# Fitting a minibinder to a pyridoxamine 5'-phosphate oxidase putative domain

How can a pair of helices satisfy a surface that mixes aromatic rings and greasy side chains with charges and loop backbone? Covering nonpolar groups releases water, but covering a polar group costs energy unless it finds a new partner. That is the problem posed by this site on a pyridoxamine 5'-phosphate oxidase putative domain-containing protein from an uncultured Spirochaetota bacterium. All structures and binding effects here are computed, not measured.

Target sequence: MRRGEREVRDKEALRDIIRSCDVCRVAFCTDSAPYIVPLSFGFSWDENLELYFHCALEGRKIDLMRSCDLVGFEMDSGQDLIKHEIACKWSTQYKSVIGAGRLRLIDDHEKKILYLNRIMEHYGYEGPGVYDPAVLRRTAVLRLDVTELSGKEKR

Starting binder, 73 residues: MSKEEIIERAKEYYEKFKEYGEKNKGPSSFEIFQLYLMLLSLIPEVEEDEELAEYIEDLMEEIMEEIFRRKRR

The two are predicted to dock like this:
């Protein structure tokens, strides 16, 4: 671990980092450079971490995940510049999570509602949602089953 | 859906968002999130019209910024 950087291994500490993040950056496989998309997200973590996303029904990320469902991701929060009188000692604070897993398109009506509720909960709403059926039909819901996860914190 | 209809829908959803904000100062609600999803559902209709897509995306960004503000309090 580099100076000032600390691995985060405790599940509840990792959960707190994830809860504090607003955006998850998902990296999709391509034939060339990875395609990276910032997404709003929700999550649940019983035994395994699951991340939930919503997007338009059509587009590049939908096409890419149908070709290869393995993705990477990153999220971070609390990023601050720590100034110092000596320029080479300036640093940044941050908390981050990096991982990978398999991305699935969710077609099941009840699961779409459940996962959309998890996204809403992440942004502060704690009740069940009753979604307009037309909206549900035109919204894609994705689930990332996380298989690799590491956390870091820099003071 | 015609361009005029898309614009009318987007304005309707945004006006409802503004009305909600005037009436409710508390935590984010289901109504705000649903309005965001309604705007998102219009994006496939406008992918080939860059100016219209940018307009809708700007409205969506404003709504999401309010959702973030309400989360952090």
């Amino acid at each position: 671990m580099r100076r000032g950087e600390r691995e985060v291994r405790d599940k509840e500490a990792l959960r707190d980092i994830i809860r504090s993040c607003d955006v998850c950056r998902v990296a999709f496989c391509t034939d060339s450079a990875p395609y990276i998309v910032p997404l709003s997200f929700g999550f649940s973590w019983d035994e395994n971490l699951e991340l939930y996303f919503h997007c338009a029904l059509e587009g590049r990320k939908i096409d890419l995940m149908r070709s290869c469902d393995l993705v990477g991701f990153e999220m971070d929060s609390g990023q601050d510049l720590i100034k110092h009188e000596i320029a080479c000692k300036w640093s940044t604070q941050y908390k981050s999570v990096i991982g990978a897993g398999r991305l699935r398109l969710i077609d099941d009506h009840e699961k779409k509602i459940l996962y959309l509720n998890r996204i809403m909960e992440h942004y502060g709403y704690e009740g069940p949602g009753v979604y307009d059926p037309a909206v549900l039909r035109r919204t894609a819901v994705l689930r990332l089953d996380v298989t690799e996860l590491s956390g870091k914190e820099k003071r | 859906m015609s361009k005029e209809e898309i614009i009318e829908r987007a304005k309707e959803y945004y006006e409802k968002f503004k009305e909600y904000g005037e009436k409710n100062k508390g935590p984010s609600s289901f109504e705000i999130f649903q309005l965001y999803l309604m705007l998102l559902s219009l994006i496939p209709e406008v992918e080939e019209d860059e100016e219209l897509a940018e307009y809708i995306e700007d409205l969506m960004e404003e709504i999401m910024e309010e959702i973030f503000r309400r989360k952090r309090r």

The binder meets the target through helices 2 and 3. Each design mutates the current lead, the best sequence so far, and is compared with it.

## Helix 2 and the loop after it

Binder L40 rests against target C55, while loop residue E47 grazes target E58. Would the L40I, E47P variant be a stronger or a weaker candidate? Weaker, the prediction says, and it cannot be placed reliably on the target. Isoleucine branches close to the backbone and proline restricts the loop, so either could spoil the fit.

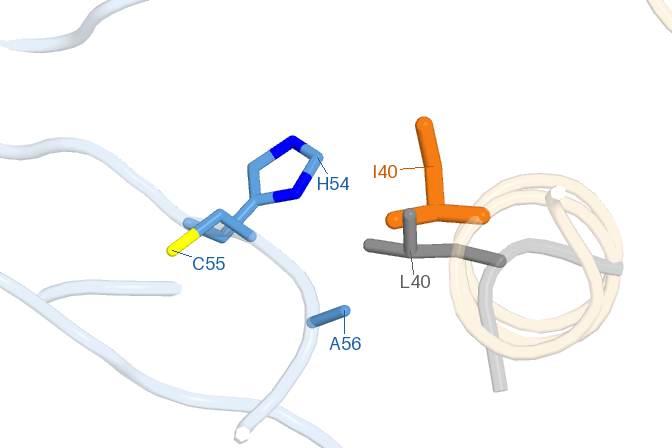
L40I beside target H54, C55 and A56, with the old side chain gray, the new one orange and target residues blue. In every panel, a dashed line is a polar contact in that particular model; some don't hold up in repeat predictions, and the text doesn't count them.

Binder M38 touches target V135, and S41 meets target R138 with a backbone hydrogen bond. Do M38P and S41L weaken the interaction? Yes, predicted binding falls sharply, with no dependable binding mode. Proline lacks the amide hydrogen a helix needs, and leucine may crowd R138, but their effects cannot be separated.

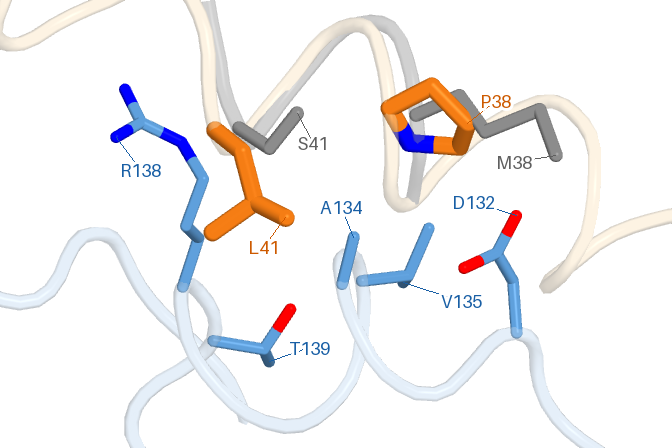
S41L and M38P near target V135 and R138, overlaid on the earlier design's pose.

## The polar contacts

On helix 3, binder R72 forms a salt bridge with target D22. Is binding worse or better with R72H? Better, as modelled, and this design becomes the current lead. Histidine hydrogen-bonds to D22 and lies against it. A compact ring may hold this contact while giving up less freedom than a long arginine.

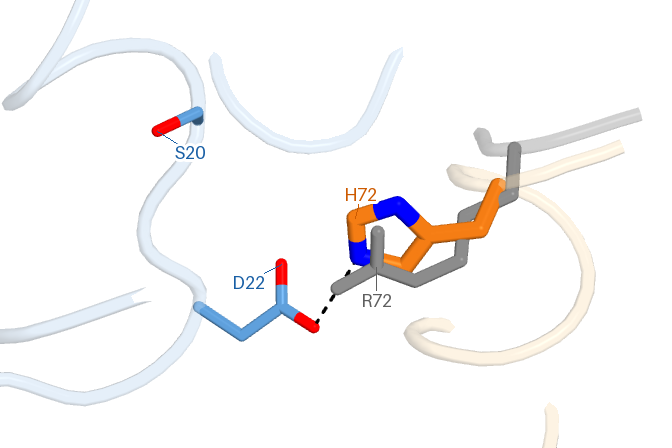
R72H beside target S20 and D22.

Binder Q34 hydrogen-bonds to the backbone of target D132, and E45 pairs with target R138. K71 pairs with target D22, bonds to H122 and the R19 and C21 backbone, and touches Y123. Briefly, what do Q34K, E45Y and K71N do to binding? They are predicted to impair it severely, leaving the binder's position uncertain. Removing salt-bridge partners from both helices at once is a plausible cause.

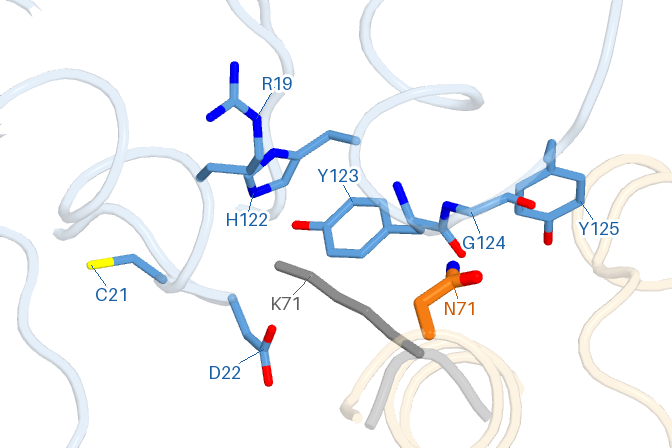
K71N near target R19, C21, D22 and H122, overlaid on the earlier design's pose.

## The hydrophobic face of helix 2

Binder F33 nestles among target H54, L116, I119, M120 and Y131. Does the binder bind better with F33A? No, it is expected to bind far worse, and no trustworthy complex emerges. A methyl group presumably cannot fill the space the ring occupied. Because this mutation comes alone, it marks F33 as a likely anchor.

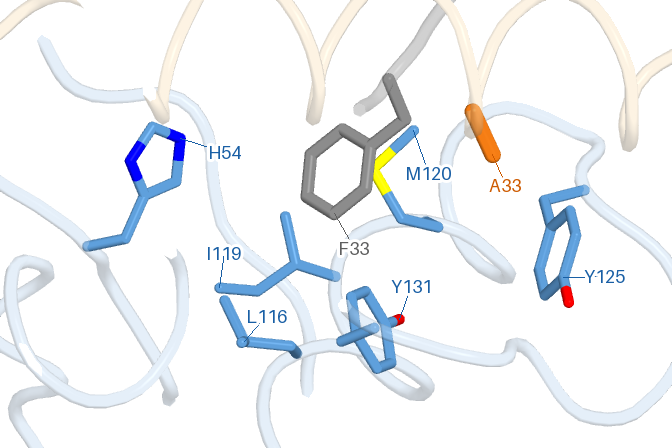
F33A among target H54, L116, I119, M120 and Y131.

Binder F30 lies against target M120, G129, V130 and Y131, L40 against target C55 and A56, and S41 against target R138. Would F30W, L40H and S41Y make a stronger or a weaker candidate? Much weaker, it seems from the model, which finds no convincing placement. Adding this much ring bulk along one helical face may keep it from seating.

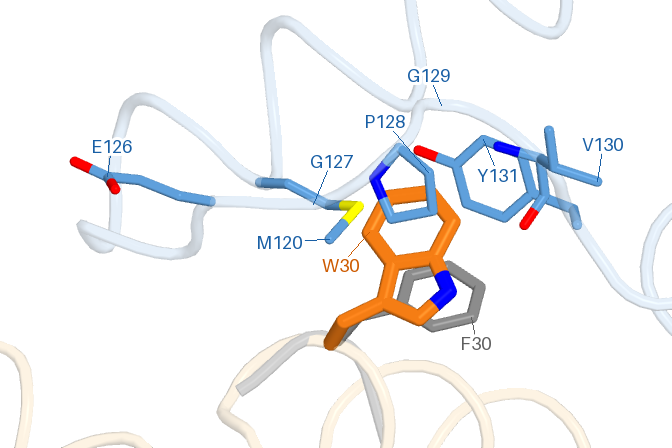
F30W near target M120, G129, V130 and Y131.

Does L40Q alone, replacing the binder leucine that touches target C55 and A56, weaken the interaction? No, the predicted interaction tightens, giving a new lead. Glutamine keeps both contacts, reaches target H54, and hydrogen-bonds to H54 and the C55 backbone. Binder P44 also picks up target E58. A longer, more flexible side chain probably suits this spot by reaching the histidine.

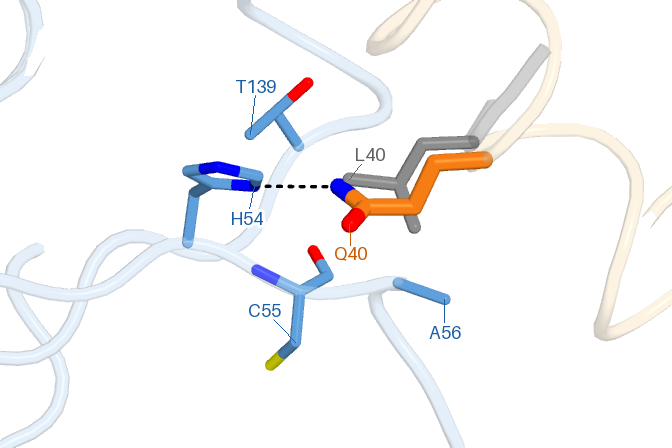
L40Q beside target H54, C55 and A56.

## Helix 3 and the loop before it

Binder I67 leans on target Y123. Is binding worse or better with I67K? Worse, by prediction, so isoleucine stays. Lysine makes no lasting contact, binder F68 loses target V23, and Q40 loses target A56 and its bond to C55. The tyrosine ring seems to prefer a nonpolar neighbour, whose loss may shift the whole binder.

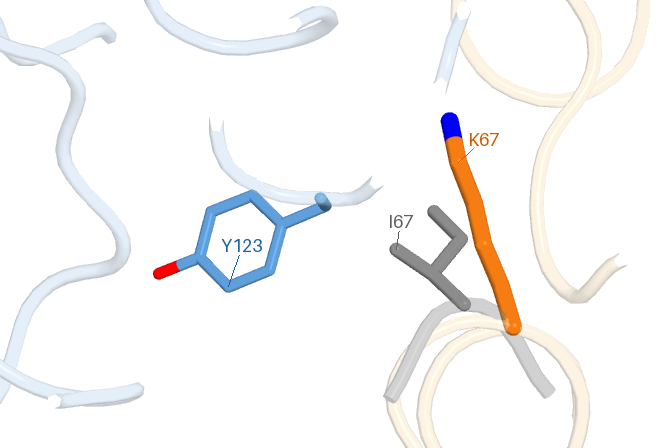
I67K beside target Y123.

Binder E47 sits near the like charge of target E58, and F68 touches target D22, V23 and Y123. K71 ties together target R19, C21, D22, H122 and Y123. How do E47Y, F68I and K71R affect binding? They improve it in the model, and all three enter the current lead.

Arginine keeps the lysine's partners and adds a bond to the H122 backbone. I68 touches only D22, Y47 holds no consistent contact, and binder I43 gains target A56. Arginine's extra hydrogen-bond donors and relief of the charge repulsion could both help, but no mutation can claim the credit alone.

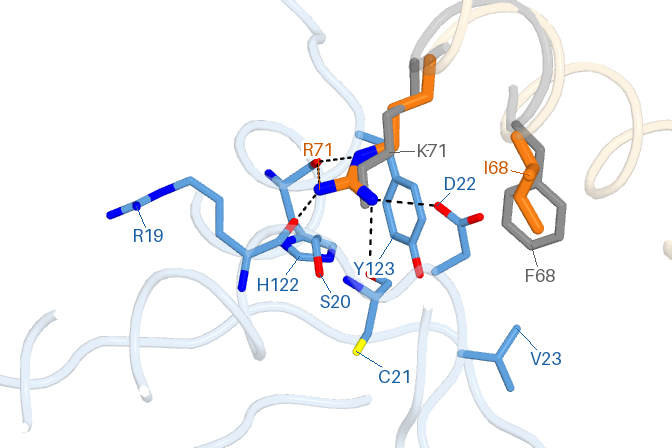
K71R and F68I near target R19, C21, D22, V23, H122 and Y123.

## Across both helices

Binder Q34 touches target Y131 and hydrogen-bonds to the D132 backbone. Does the binder bind better with Q34N? No, about the same by computation, and Q34 is kept. The shorter amide no longer engages the target, while binder M38 loses target V135 and P44 loses target A56. These contacts apparently contribute little.

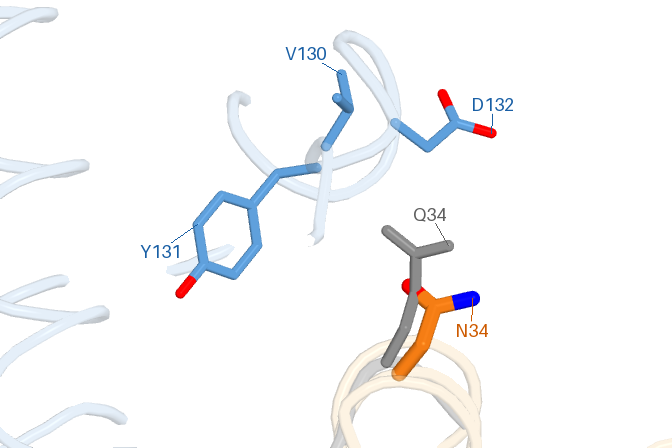
Q34N near target V130, Y131 and D132.

Binder F30 covers target M120 and the G129 to Y131 loop, I68 touches target D22, and R71 holds its polar network around D22. Would F30Y, I68T and R71Y make a stronger or a weaker candidate? Far weaker, the model suggests. Y30 trades target M120 and Y131 for Y125, while T68 still touches D22. Y71 keeps the R19 backbone bond but loses the salt bridge and other hydrogen bonds. Damage at both ends of the interface may add up.

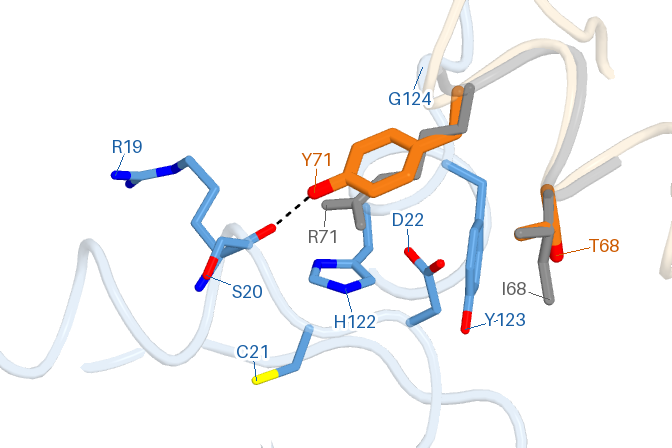
R71Y and I68T near target R19, D22, H122 and Y123.

Binder I43 contacts target A56, Y47 has no regular partner, and M64 touches target S40. Do I43P, Y47M and M64F weaken the interaction? Yes, greatly, in the prediction. F64 adds target V23 and Y123, and M47 stays unengaged. P43 only brushes target R138, and binder positions 40, 43 and 44 all lose target A56. Proline may distort the end of helix 2, though the bulkier F64 could also contribute.

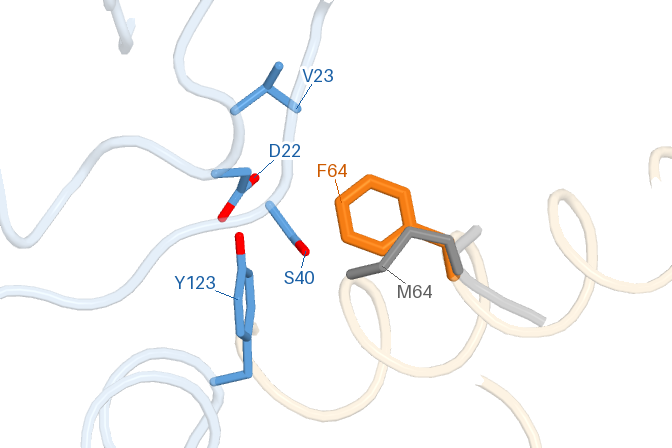
M64F among target D22, V23, S40 and Y123.

## Helix 2 against the target's strand

Binder Q40 hydrogen-bonds to target H54 and the C55 backbone, and touches A56. Is binding worse or better with Q40M? Neither: it is predicted to be about unchanged, and glutamine stays. Methionine touches all three residues without those bonds, while smaller contacts shift elsewhere. Reach and fit therefore seem to matter more here than hydrogen bonding itself.

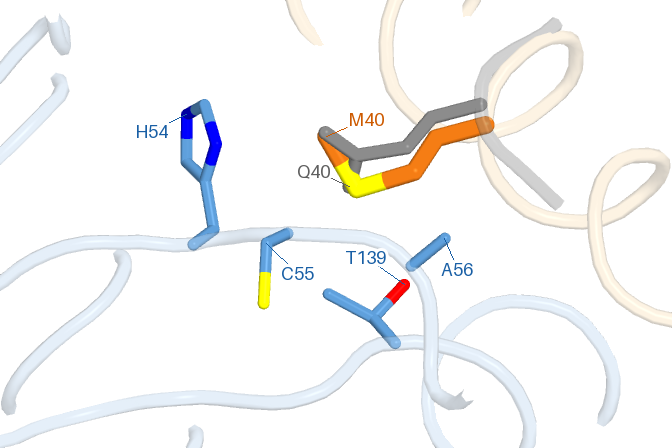
Q40M beside target H54, C55 and A56.

Binder Q34 bonds to the backbone of target D132, L37 sits among target H54, Y131 and V135, and Q40 spans target H54 to A56. What do Q34S, L37V and Q40F do to binding? They are expected to impair it badly, with no clear docking position. Since shortening Q34 was tolerated, suspicion falls on a gap left by valine or crowding by phenylalanine.

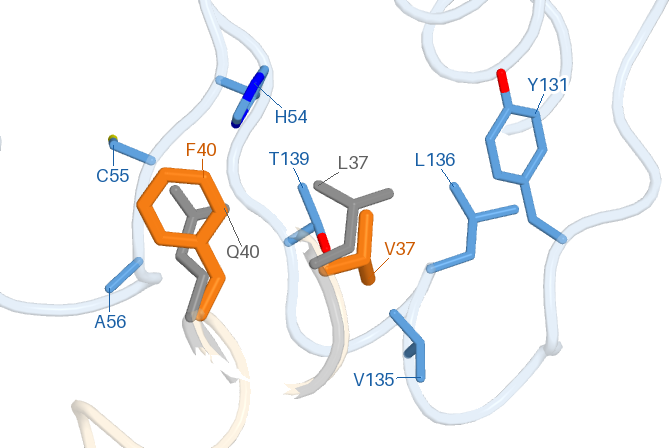
Q40F and L37V near target H54, C55, Y131 and V135, overlaid on the earlier design's pose.

## The edges of the interface

Binder I32 has no persistent target contact, whereas R71 pairs with target D22 and bonds to target R19, C21 and H122. Does the binder bind better with I32M and R71N? No, worse, as computed. M32 remains uninvolved, and N71 touches target Y123 and bonds to the G124 backbone instead. Binder I68 gains Y123, but F30 loses target M120. The likelier cause is that short, neutral asparagine cannot reproduce arginine's network.

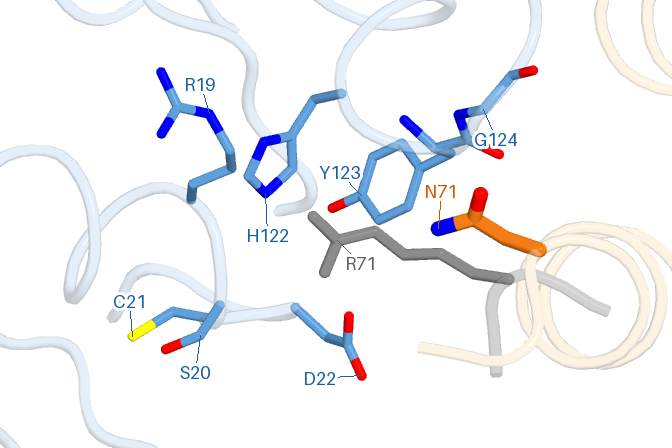
R71N near target R19, D22, H122, Y123 and G124.

Binder loop residue S28 skims target G124 and Y125. Would S28D be a stronger or a weaker candidate? Neither; the model finds it equivalent, and serine is kept. Aspartate only grazes Y125, and binder Y47 picks up target E58. The new charge probably stays in water, where it changes little.

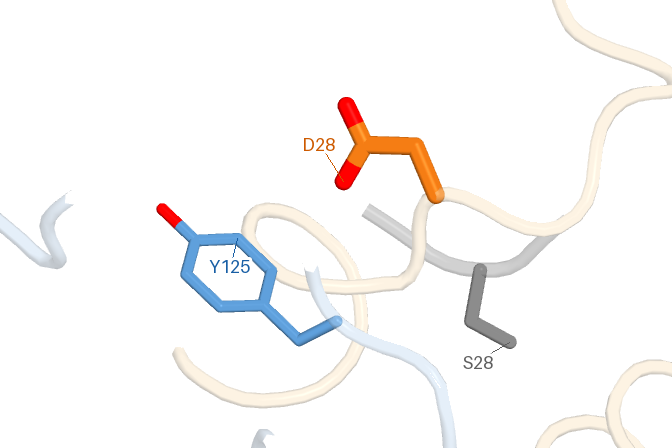
S28D beside target Y125.

Binder M38 touches target V135, while E45 has no stable partner in the current lead. Do M38Q and E45D weaken the interaction? No, it is predicted to tighten, and both are kept. D45 forms a salt bridge with target R138, and Q38 only skims V135. Binder S41 gains V135 and P44 gains R138, although F33 loses target L116, L37 loses V135, and Q34 loses its D132 bond. The shorter acid may hold R138 more steadily, but neither mutation is tested alone.

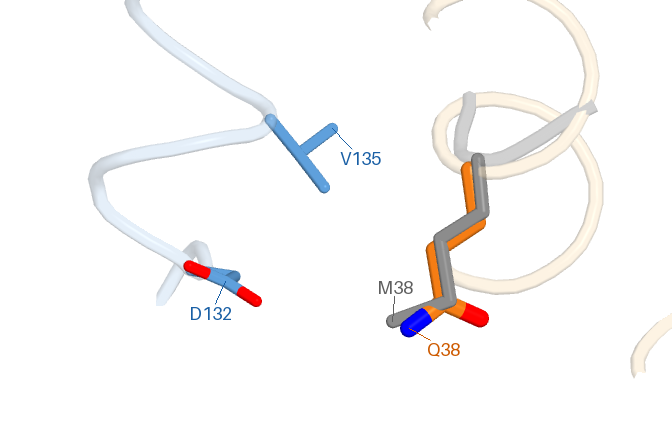
M38Q near target D132 and V135.

## The resulting complex

That design is the best overall. It carries M38Q, L40Q, E45D, E47Y, F68I, K71R and R72H, and is predicted to bind far better than the start, through a confidently modelled interface.

Final binder: MSKEEIIERAKEYYEKFKEYGEKNKGPSSFEIFQLYLQLQSLIPDVYEDEELAEYIEDLMEEIMEEIIRRRHR

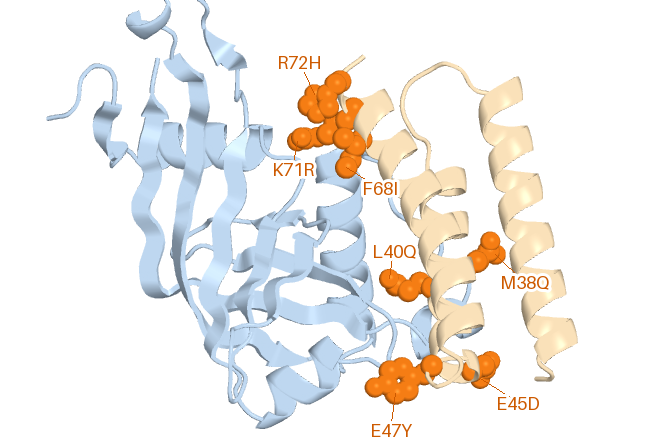
The whole final complex, with the target pale blue, the binder pale orange and side chains that differ from the start as orange spheres.

## What this target wants from a binder

The predictions favor a hydrophobic core on helix 2. Binder F30 and F33 cover the patch around target M120 and Y125, while Y36 and L37 lie against target H54. The evidence is most direct for a large side chain at 33. Position 40 favors a long, flexible residue, glutamine or methionine, that reaches target H54 as well as C55 and A56. Nearby, the best design pairs a small S41 and an acidic D45 with target R138.

On helix 3, the predictions favor nonpolar I67 against target Y123, with M64 and I68 alongside. They also favor a long, positive residue at 71, able to engage target D22 and the surrounding backbone, and histidine over arginine at 72. Binder positions 28 and 34 tolerate the small changes tried.

The models argue against alanine at 33 and lysine at 67. They also disfavor prolines in or just after helix 2, rings at 40 or 41, and neutral residues at 71, although those changes appear only alongside other mutations.